The target is a DUF4125 family protein from Terrisporobacter.

Target sequence: MTDDRNVDDISENFTQFWGRLAEEFPPKDSYEIYRDKAKSAQNKDEALNFMHKSVSEAKKMIPKNALEGMDGETWLSQNARPYIMMRKELAEMYVYFRLIDEAVKEYFDILDMDAFDNLNIRGNLASLLLNENRYEDFERLISNYW

Starting minibinder: MRKYTPQEQRILREKGYVLKEDGSPDYVKSYAAAKARGDWDMVELIFYKLIDEVLERKERRERRR

Predicted starting complex, target first:
Amino acid sequence: MTDDRNVDDISENFTQFWGRLAEEFPPKDSYEIYRDKAKSAQNKDEALNFMHKSVSEAKKMIPKNALEGMDGETWLSQNARPYIMMRKELAEMYVYFRLIDEAVKEYFDILDMDAFDNLNIRGNLASLLLNENRYEDFERLISNYW
Amino acid sequence: MRKYTPQEQRILREKGYVLKEDGSPDYVKSYAAAKARGDWDMVELIFYKLIDEVLERKERRERRR
């Protein structure tokens, strides 16, 4: 039987070509690569290491001094959105690994950068704080960020 | 400060609330109790009561100015 994968080879080549073209013209950013590696990680330390790298790379996309003028409206900067999104994913990973102090810090940092809560994290944070008996932080969240 | 009548206190206990010494609902303890028994409708209701309680305290502090 001859290899009849010639049609599959053509289809795979077109798929690979389109994938390379999409990557070149809107190439995948470094933070996305590290975020994907974090999701494929085989253990907690590896996952956190890659997620921290993802956050760091996303932060580099923000022009120097851009954050100084935003005061809680950092989401308006298109270049800052990946950073906020990766910090949210890091917080979710902290919760998954039961690193609650670290998660709470990340969530409040996000809300300080994005006062309108475009990522809609306030409800999840409120529930987390109640579930973890963090009542002082719960009151702070509601009083200052709700 | 709202006072709860004995009848209101009985109704609150029947609904699953834990009460403070003065007969008012203790929403923190009530939340934990509802969660422990898996009463997720009550958990959601108390969640919003806890939010309201915080906002009311904040509003009262700001009015004293």

Every structure and change in binding described here is computed, not measured.

In the starting binder, our first reference, I51 rests against the target's I142 and W146, and L55 against I142. Does I51P+L55Q improve predicted recognition of the target?

Result: No, predicted recognition worsens, and the complex cannot be modelled reliably. Proline tends to disrupt helices and glutamine puts a polar group against a hydrophobic surface, so either could be responsible.

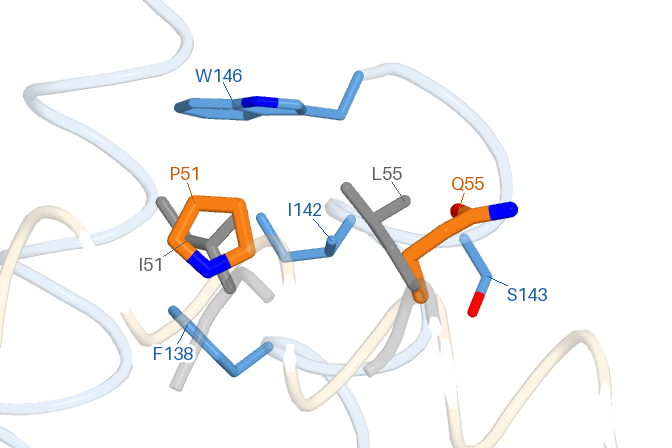
I51P+L55Q overlaid on the reference pose near target F138, I142 and W146, with old side chains gray, new ones orange and target residues blue. The close-ups each come from a single predicted structure, whose polar contacts are dashed; a bond that most other predictions lack is treated as absent in the text.

On the binder's third helix, L50 contacts target L130 and F138, beside I51 on I142 and W146. Imagine a version differing only by L50V+I51L. How would its predicted affinity compare?

Result: Much lower than the reference, with no dependable binding geometry. Both positions remain hydrophobic, which suggests that side-chain length and branching matter too.

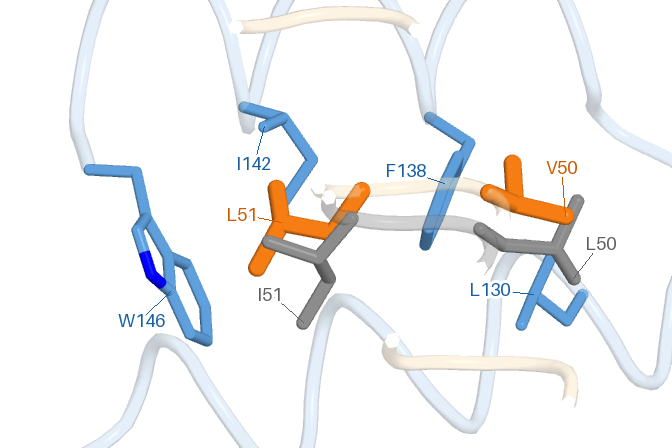
L50V+I51L overlaid on the reference pose, with target L130, F138, I142 and W146.

K35, on the binder's second helix, hydrogen-bonds to target N131. Does K35S weaken or strengthen the modelled grip?

Result: Neither; the predicted grip is essentially unchanged, and the reference keeps K35. Serine makes no lasting contact with the target, so the lysine's hydrogen bond appears to contribute little.

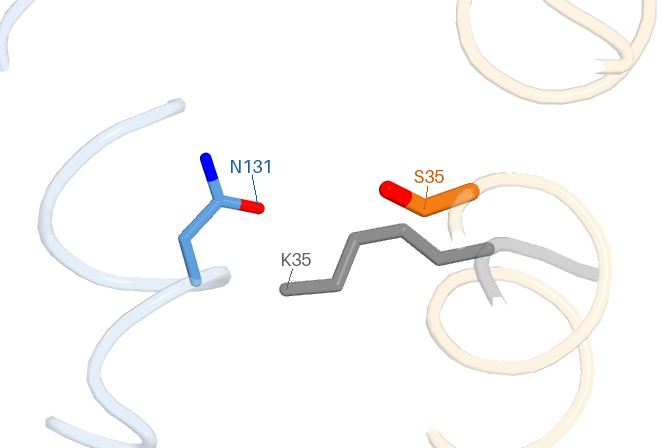
K35S beside target N131.

Along the binder's third helix, F47 lies against target A126 and L130, V54 against F138, E139 and I142, and L55 against I142. Does F47Y+V54F+L55I make the predicted association less stable?

Result: Yes, it is predicted to be far less stable, and the binder's placement becomes uncertain. A phenyl ring may crowd the space that valine fills, but the added hydroxyl at 47 and altered branching at 55 could also contribute.

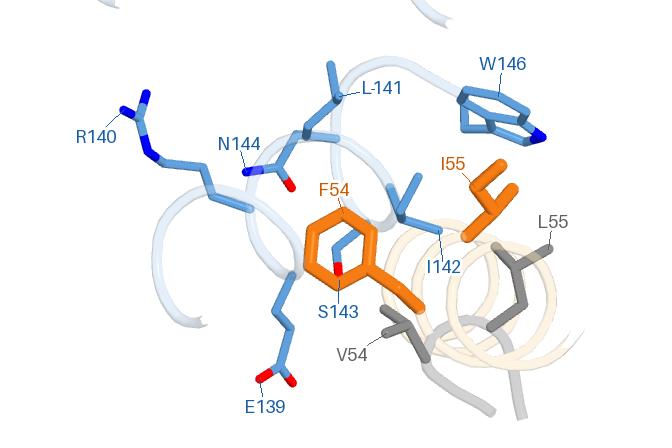
V54F and L55I overlaid on the reference pose, with target residues including E139, I142 and W146.

Binder K58 leans on target S143 and hydrogen-bonds to its backbone. Does K58E confer better recognition in the model?

Result: No, predicted recognition declines, and no trustworthy pose emerges. Lysine can donate a hydrogen bond to a backbone carbonyl, whereas charged glutamate cannot, which may explain the loss.

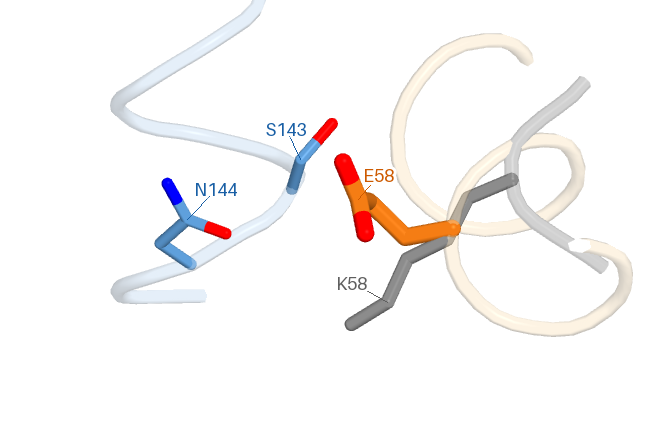
K58E overlaid on the reference pose, with target S143 and N144.

Y31, on the binder's second helix, touches target L130 and hydrogen-bonds to N131. Suppose Y31F is the only change. What happens to the computed affinity?

Result: It falls below that of the reference, and the pose is uncertain. Phenylalanine keeps the ring but lacks the hydroxyl, suggesting that a polar partner for N131 matters here.

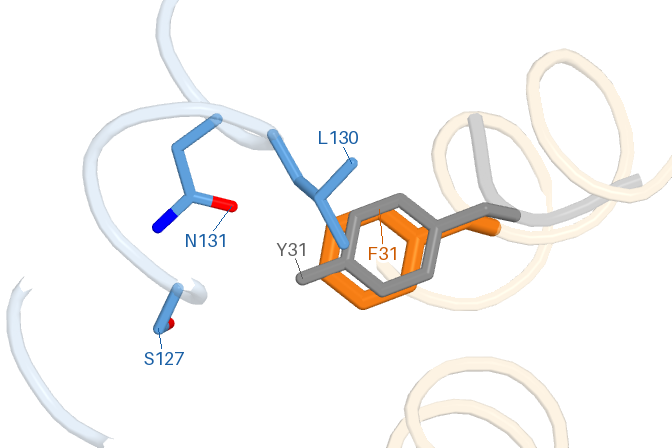
Y31F with target S127, L130 and N131.

Binder F47 covers target A126 and L130, while R61, farther along the same helix, forms a salt bridge with target E139. Would F47P+R61E be expected to loosen or tighten the grip?

Result: It loosens the predicted grip greatly, leaving no reliable model of the complex. Proline may distort the helix, and glutamate at 61 would face a like charge. Their effects cannot be separated.

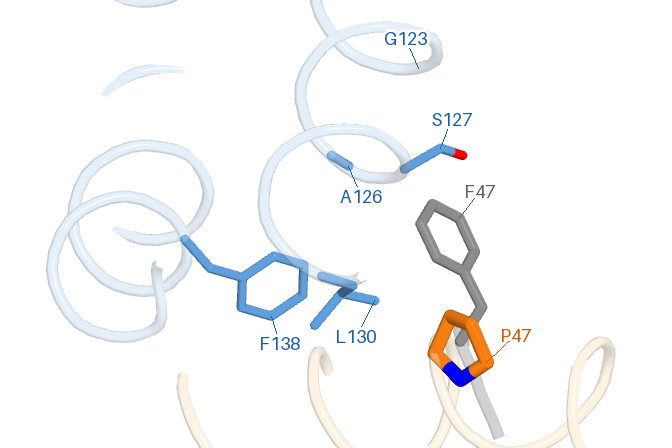
F47P with target G123, A126, S127, L130 and F138.

W40, on the binder's third helix, has no persistent target contact, while F47 sits on target A126 and L130. Does W40E+F47K destabilize the modelled association?

Result: No, the predicted association becomes more stable, and this variant is the new reference. K47 keeps the contacts with A126 and L130, adds contact with S127, and hydrogen-bonds to both S127 and the G123 backbone. Its carbon chain seems to serve the hydrophobic surface while its amine reaches polar groups that phenylalanine cannot bond with. E40 stays off the target, but an indirect contribution remains possible.

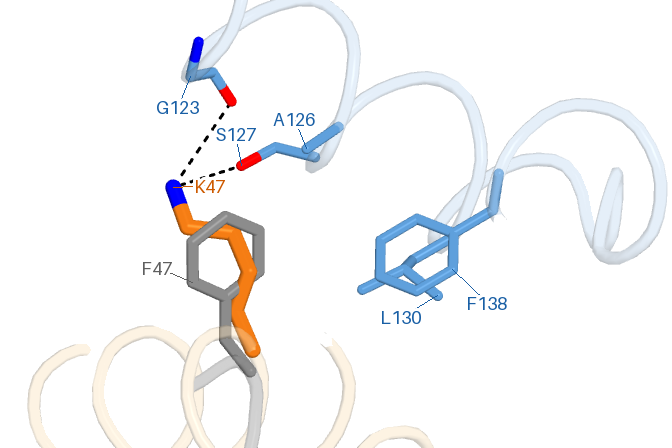
F47K with target G123, A126, S127, L130 and F138.

In this reference, Y31 still meets target L130 and bonds to N131, and K58 bonds to the backbone of target S143. Does Y31F+K58E improve predicted recognition?

Result: No, predicted recognition is far worse. F31 touches L130 and N131 but makes no hydrogen bond. E58 still touches and hydrogen-bonds to S143, though no longer through its backbone. Each substitution was unfavorable alone in the starting binder, and the new bond evidently does not compensate.

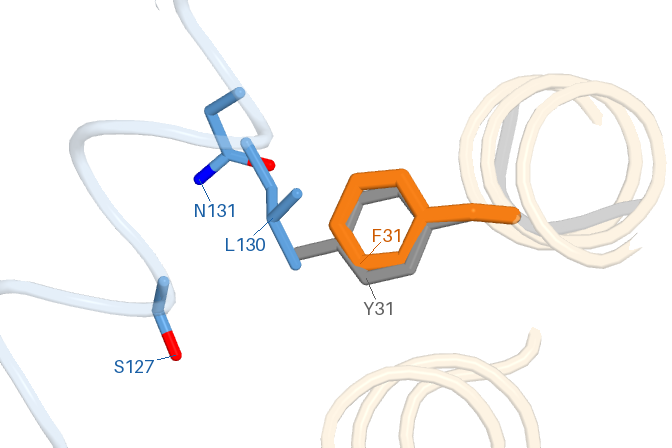
Y31F with target S127, L130 and N131.

Binder Y31 spans target L130 and N131, and binder L55 lies on I142. Picture the reference with Y31N+L55W. How would the predicted affinity compare?

Result: It is far lower, and the binding mode is unresolved. Asparagine can form hydrogen bonds but may be too short to replace tyrosine, while tryptophan may be too bulky beside I142.

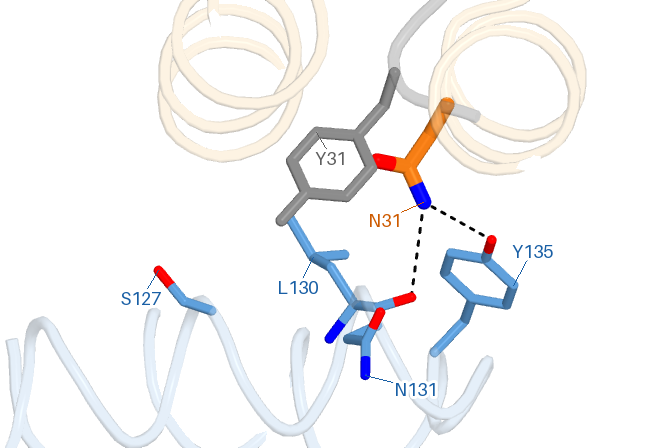
Y31N with target S127, L130, N131 and Y135.

Binder Y31 and K47 both touch target L130, with Y31 bonding to N131, and K47 to S127 and the G123 backbone. Does Y31M+K47P weaken or strengthen the computed grip?

Result: It weakens the computed grip sharply, and the model settles on no convincing arrangement. Neither replacement has a side-chain hydrogen-bond donor, and proline may also strain the third helix.

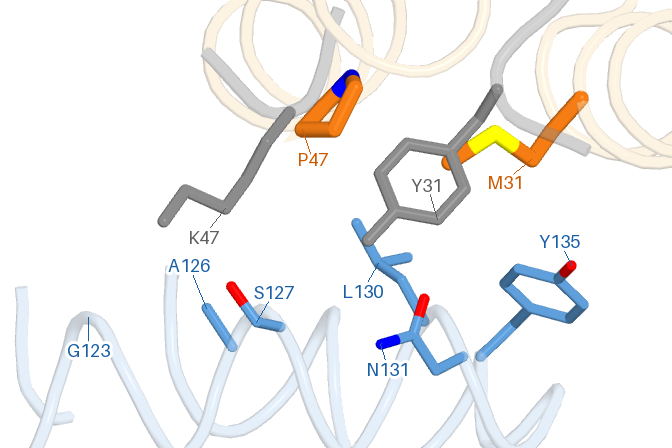
Y31M+K47P with target residues including G123, S127, L130 and N131.

Consider binder Y31 again, with its ring against target L130 and its hydrogen bond to N131. Does Y31R make the predicted association less stable?

Result: No, predicted stability rises, and R31 joins the reference. Arginine preserves both the L130 contact and the N131 bond, so an aromatic ring is not required. Its long chain and polar tip plausibly do the same two jobs, although the contacts do not explain why it does better.

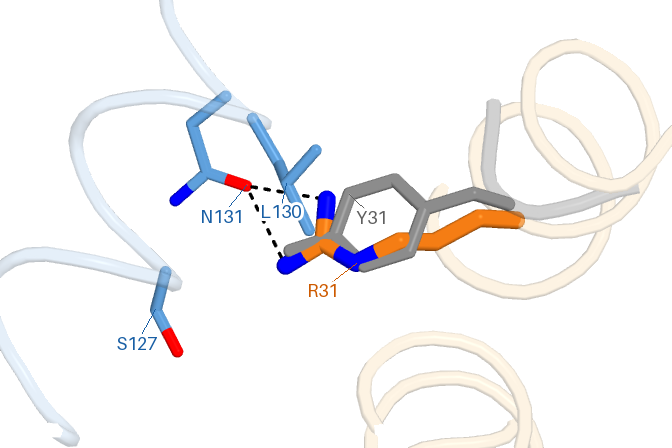
Y31R with target S127, L130 and N131.

V28, on the binder's second helix, touches target Y135. P6 in the first helix and L19 in a loop have no regular target contact. Does P6E+L19M+V28L confer improved recognition in the prediction?

Result: Yes, predicted recognition improves, and all three substitutions are carried forward. L28 still contacts Y135, while E6 and M19 stay clear of the target. The longer leucine may fit the ring better, or the other changes may help the binder's own fold; this trial cannot tell which.

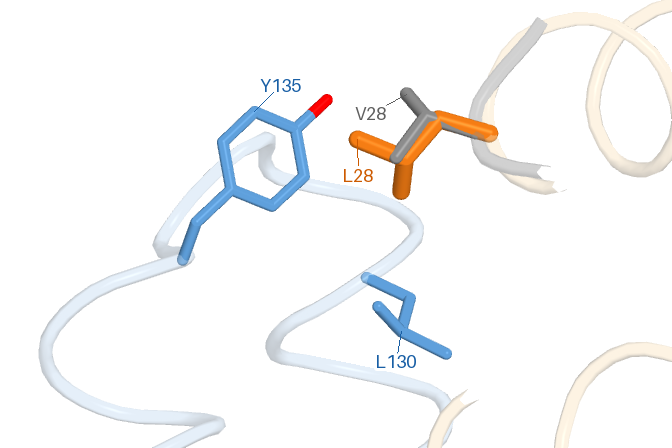
V28L with target L130 and Y135.

Binder R31 now contacts target L130 and N131, V54 nestles among F138, E139 and I142, and R57 only grazes E139. Imagine a version carrying R31Q+V54Y+R57F. Where would its computed affinity stand?

Result: Far below the reference, with no credible pose. As in the earlier trial containing V54F, a large ring may not fit at 54, though the shorter reach at 31 and the lost charge at 57 are also candidates.

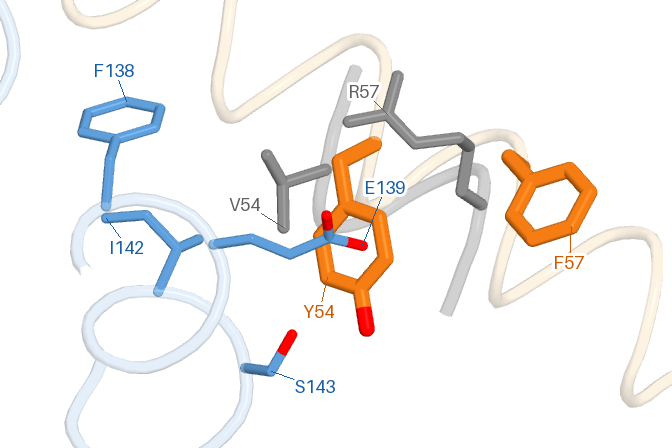
V54Y and R57F overlaid on the reference pose, with target F138, E139, I142 and S143.

Binder I51 touches target F138, I142 and W146 in this reference, and L55 also meets I142. Is I51A+L55H predicted to weaken or strengthen the grip?

Result: The predicted grip is much weaker, and the binder cannot be placed with confidence. Alanine probably leaves a gap against these large hydrophobic residues, and the more polar histidine may cover I142 poorly.

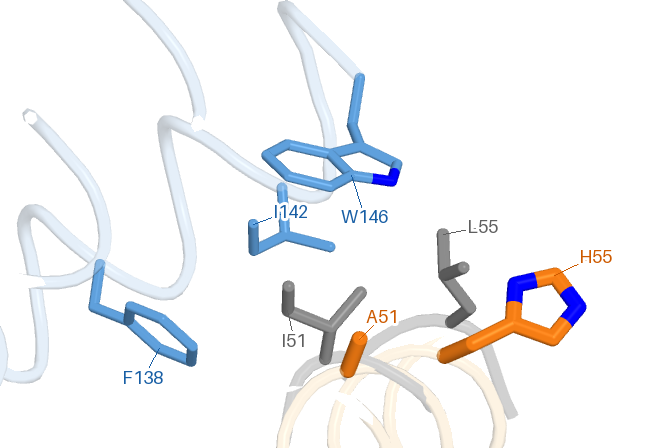
I51A+L55H overlaid on the reference pose, with target F138, I142 and W146.

On the binder's third helix, E44 just brushes target S127, while V54 contacts F138, E139 and I142. Does E44T+V54G reduce the modelled stability of the association?

Result: Yes, modelled stability drops steeply, and the pose is in doubt. Glycine removes a well-engaged side chain and favors helices poorly, making it the likelier cause, though E44T is not tested alone.

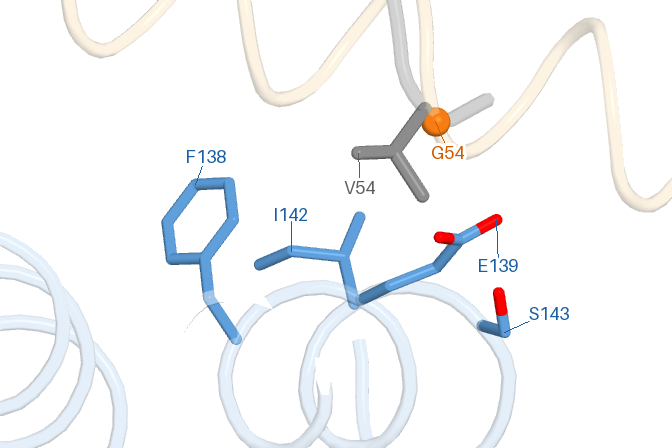
V54G overlaid on the reference pose, with target F138, E139, I142 and S143.

Binder R31 lies on target L130 and bonds to N131, V54 meets F138, E139 and I142, and R57 lightly touches E139. Does R31K+V54T+R57A improve predicted recognition?

Result: No, predicted recognition deteriorates greatly, without a well-defined complex. Threonine resembles valine in shape but brings a hydroxyl to a largely hydrophobic spot. Lysine may not reproduce arginine's bonding geometry, and alanine removes a positive charge near E139, so no single cause can be named.

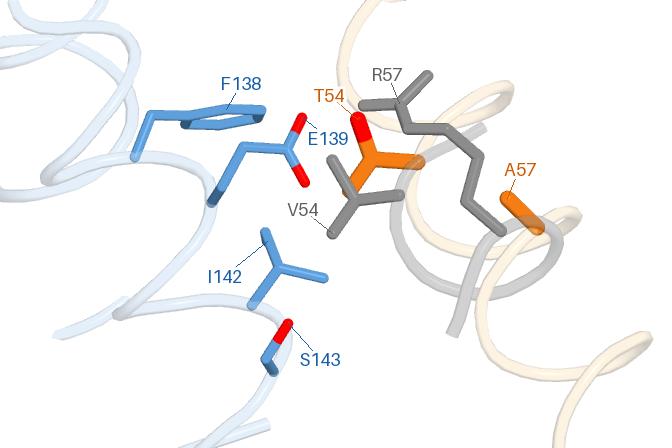
V54T and R57A with target F138, E139, I142 and S143.

The best design overall carries P6E+L19M+V28L+Y31R+W40E+F47K. It is predicted to bind far better than the starting binder, and its interface is modelled with confidence.

Final sequence: MRKYTEQEQRILREKGYVMKEDGSPDYLKSRAAAKARGDEDMVELIKYKLIDEVLERKERRERRR

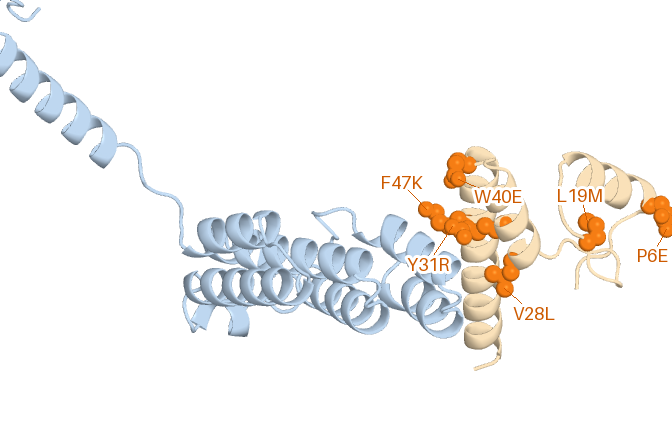
The final complex, with the target pale blue, the binder pale orange and side chains that differ from the start as orange spheres.

For this target, the predictions favor a hydrophobic center formed by binder L50, I51, V54 and L55, covering target L130, F138, I142 and W146. Every variant altering these positions fares worse, even with conservative replacements, although each carries more than one substitution. Nearby, the favored design places leucine at 28 against target Y135.

Around that center, the predictions favor long side chains ending in hydrogen-bond donors. Binder R31 lies on target L130 and bonds to N131, and K47 crosses A126 and L130 to reach S127 and the G123 backbone. K58 bonds to the S143 backbone, and R61 pairs with E139. The bond from binder K35 appears dispensable.

The clearest things to avoid, on these predictions, are phenylalanine at 31 and glutamate at 58, each unfavorable on its own. The combined substitutions also argue, less directly, against proline in the third helix and against making the hydrophobic center much bulkier, smaller or more polar.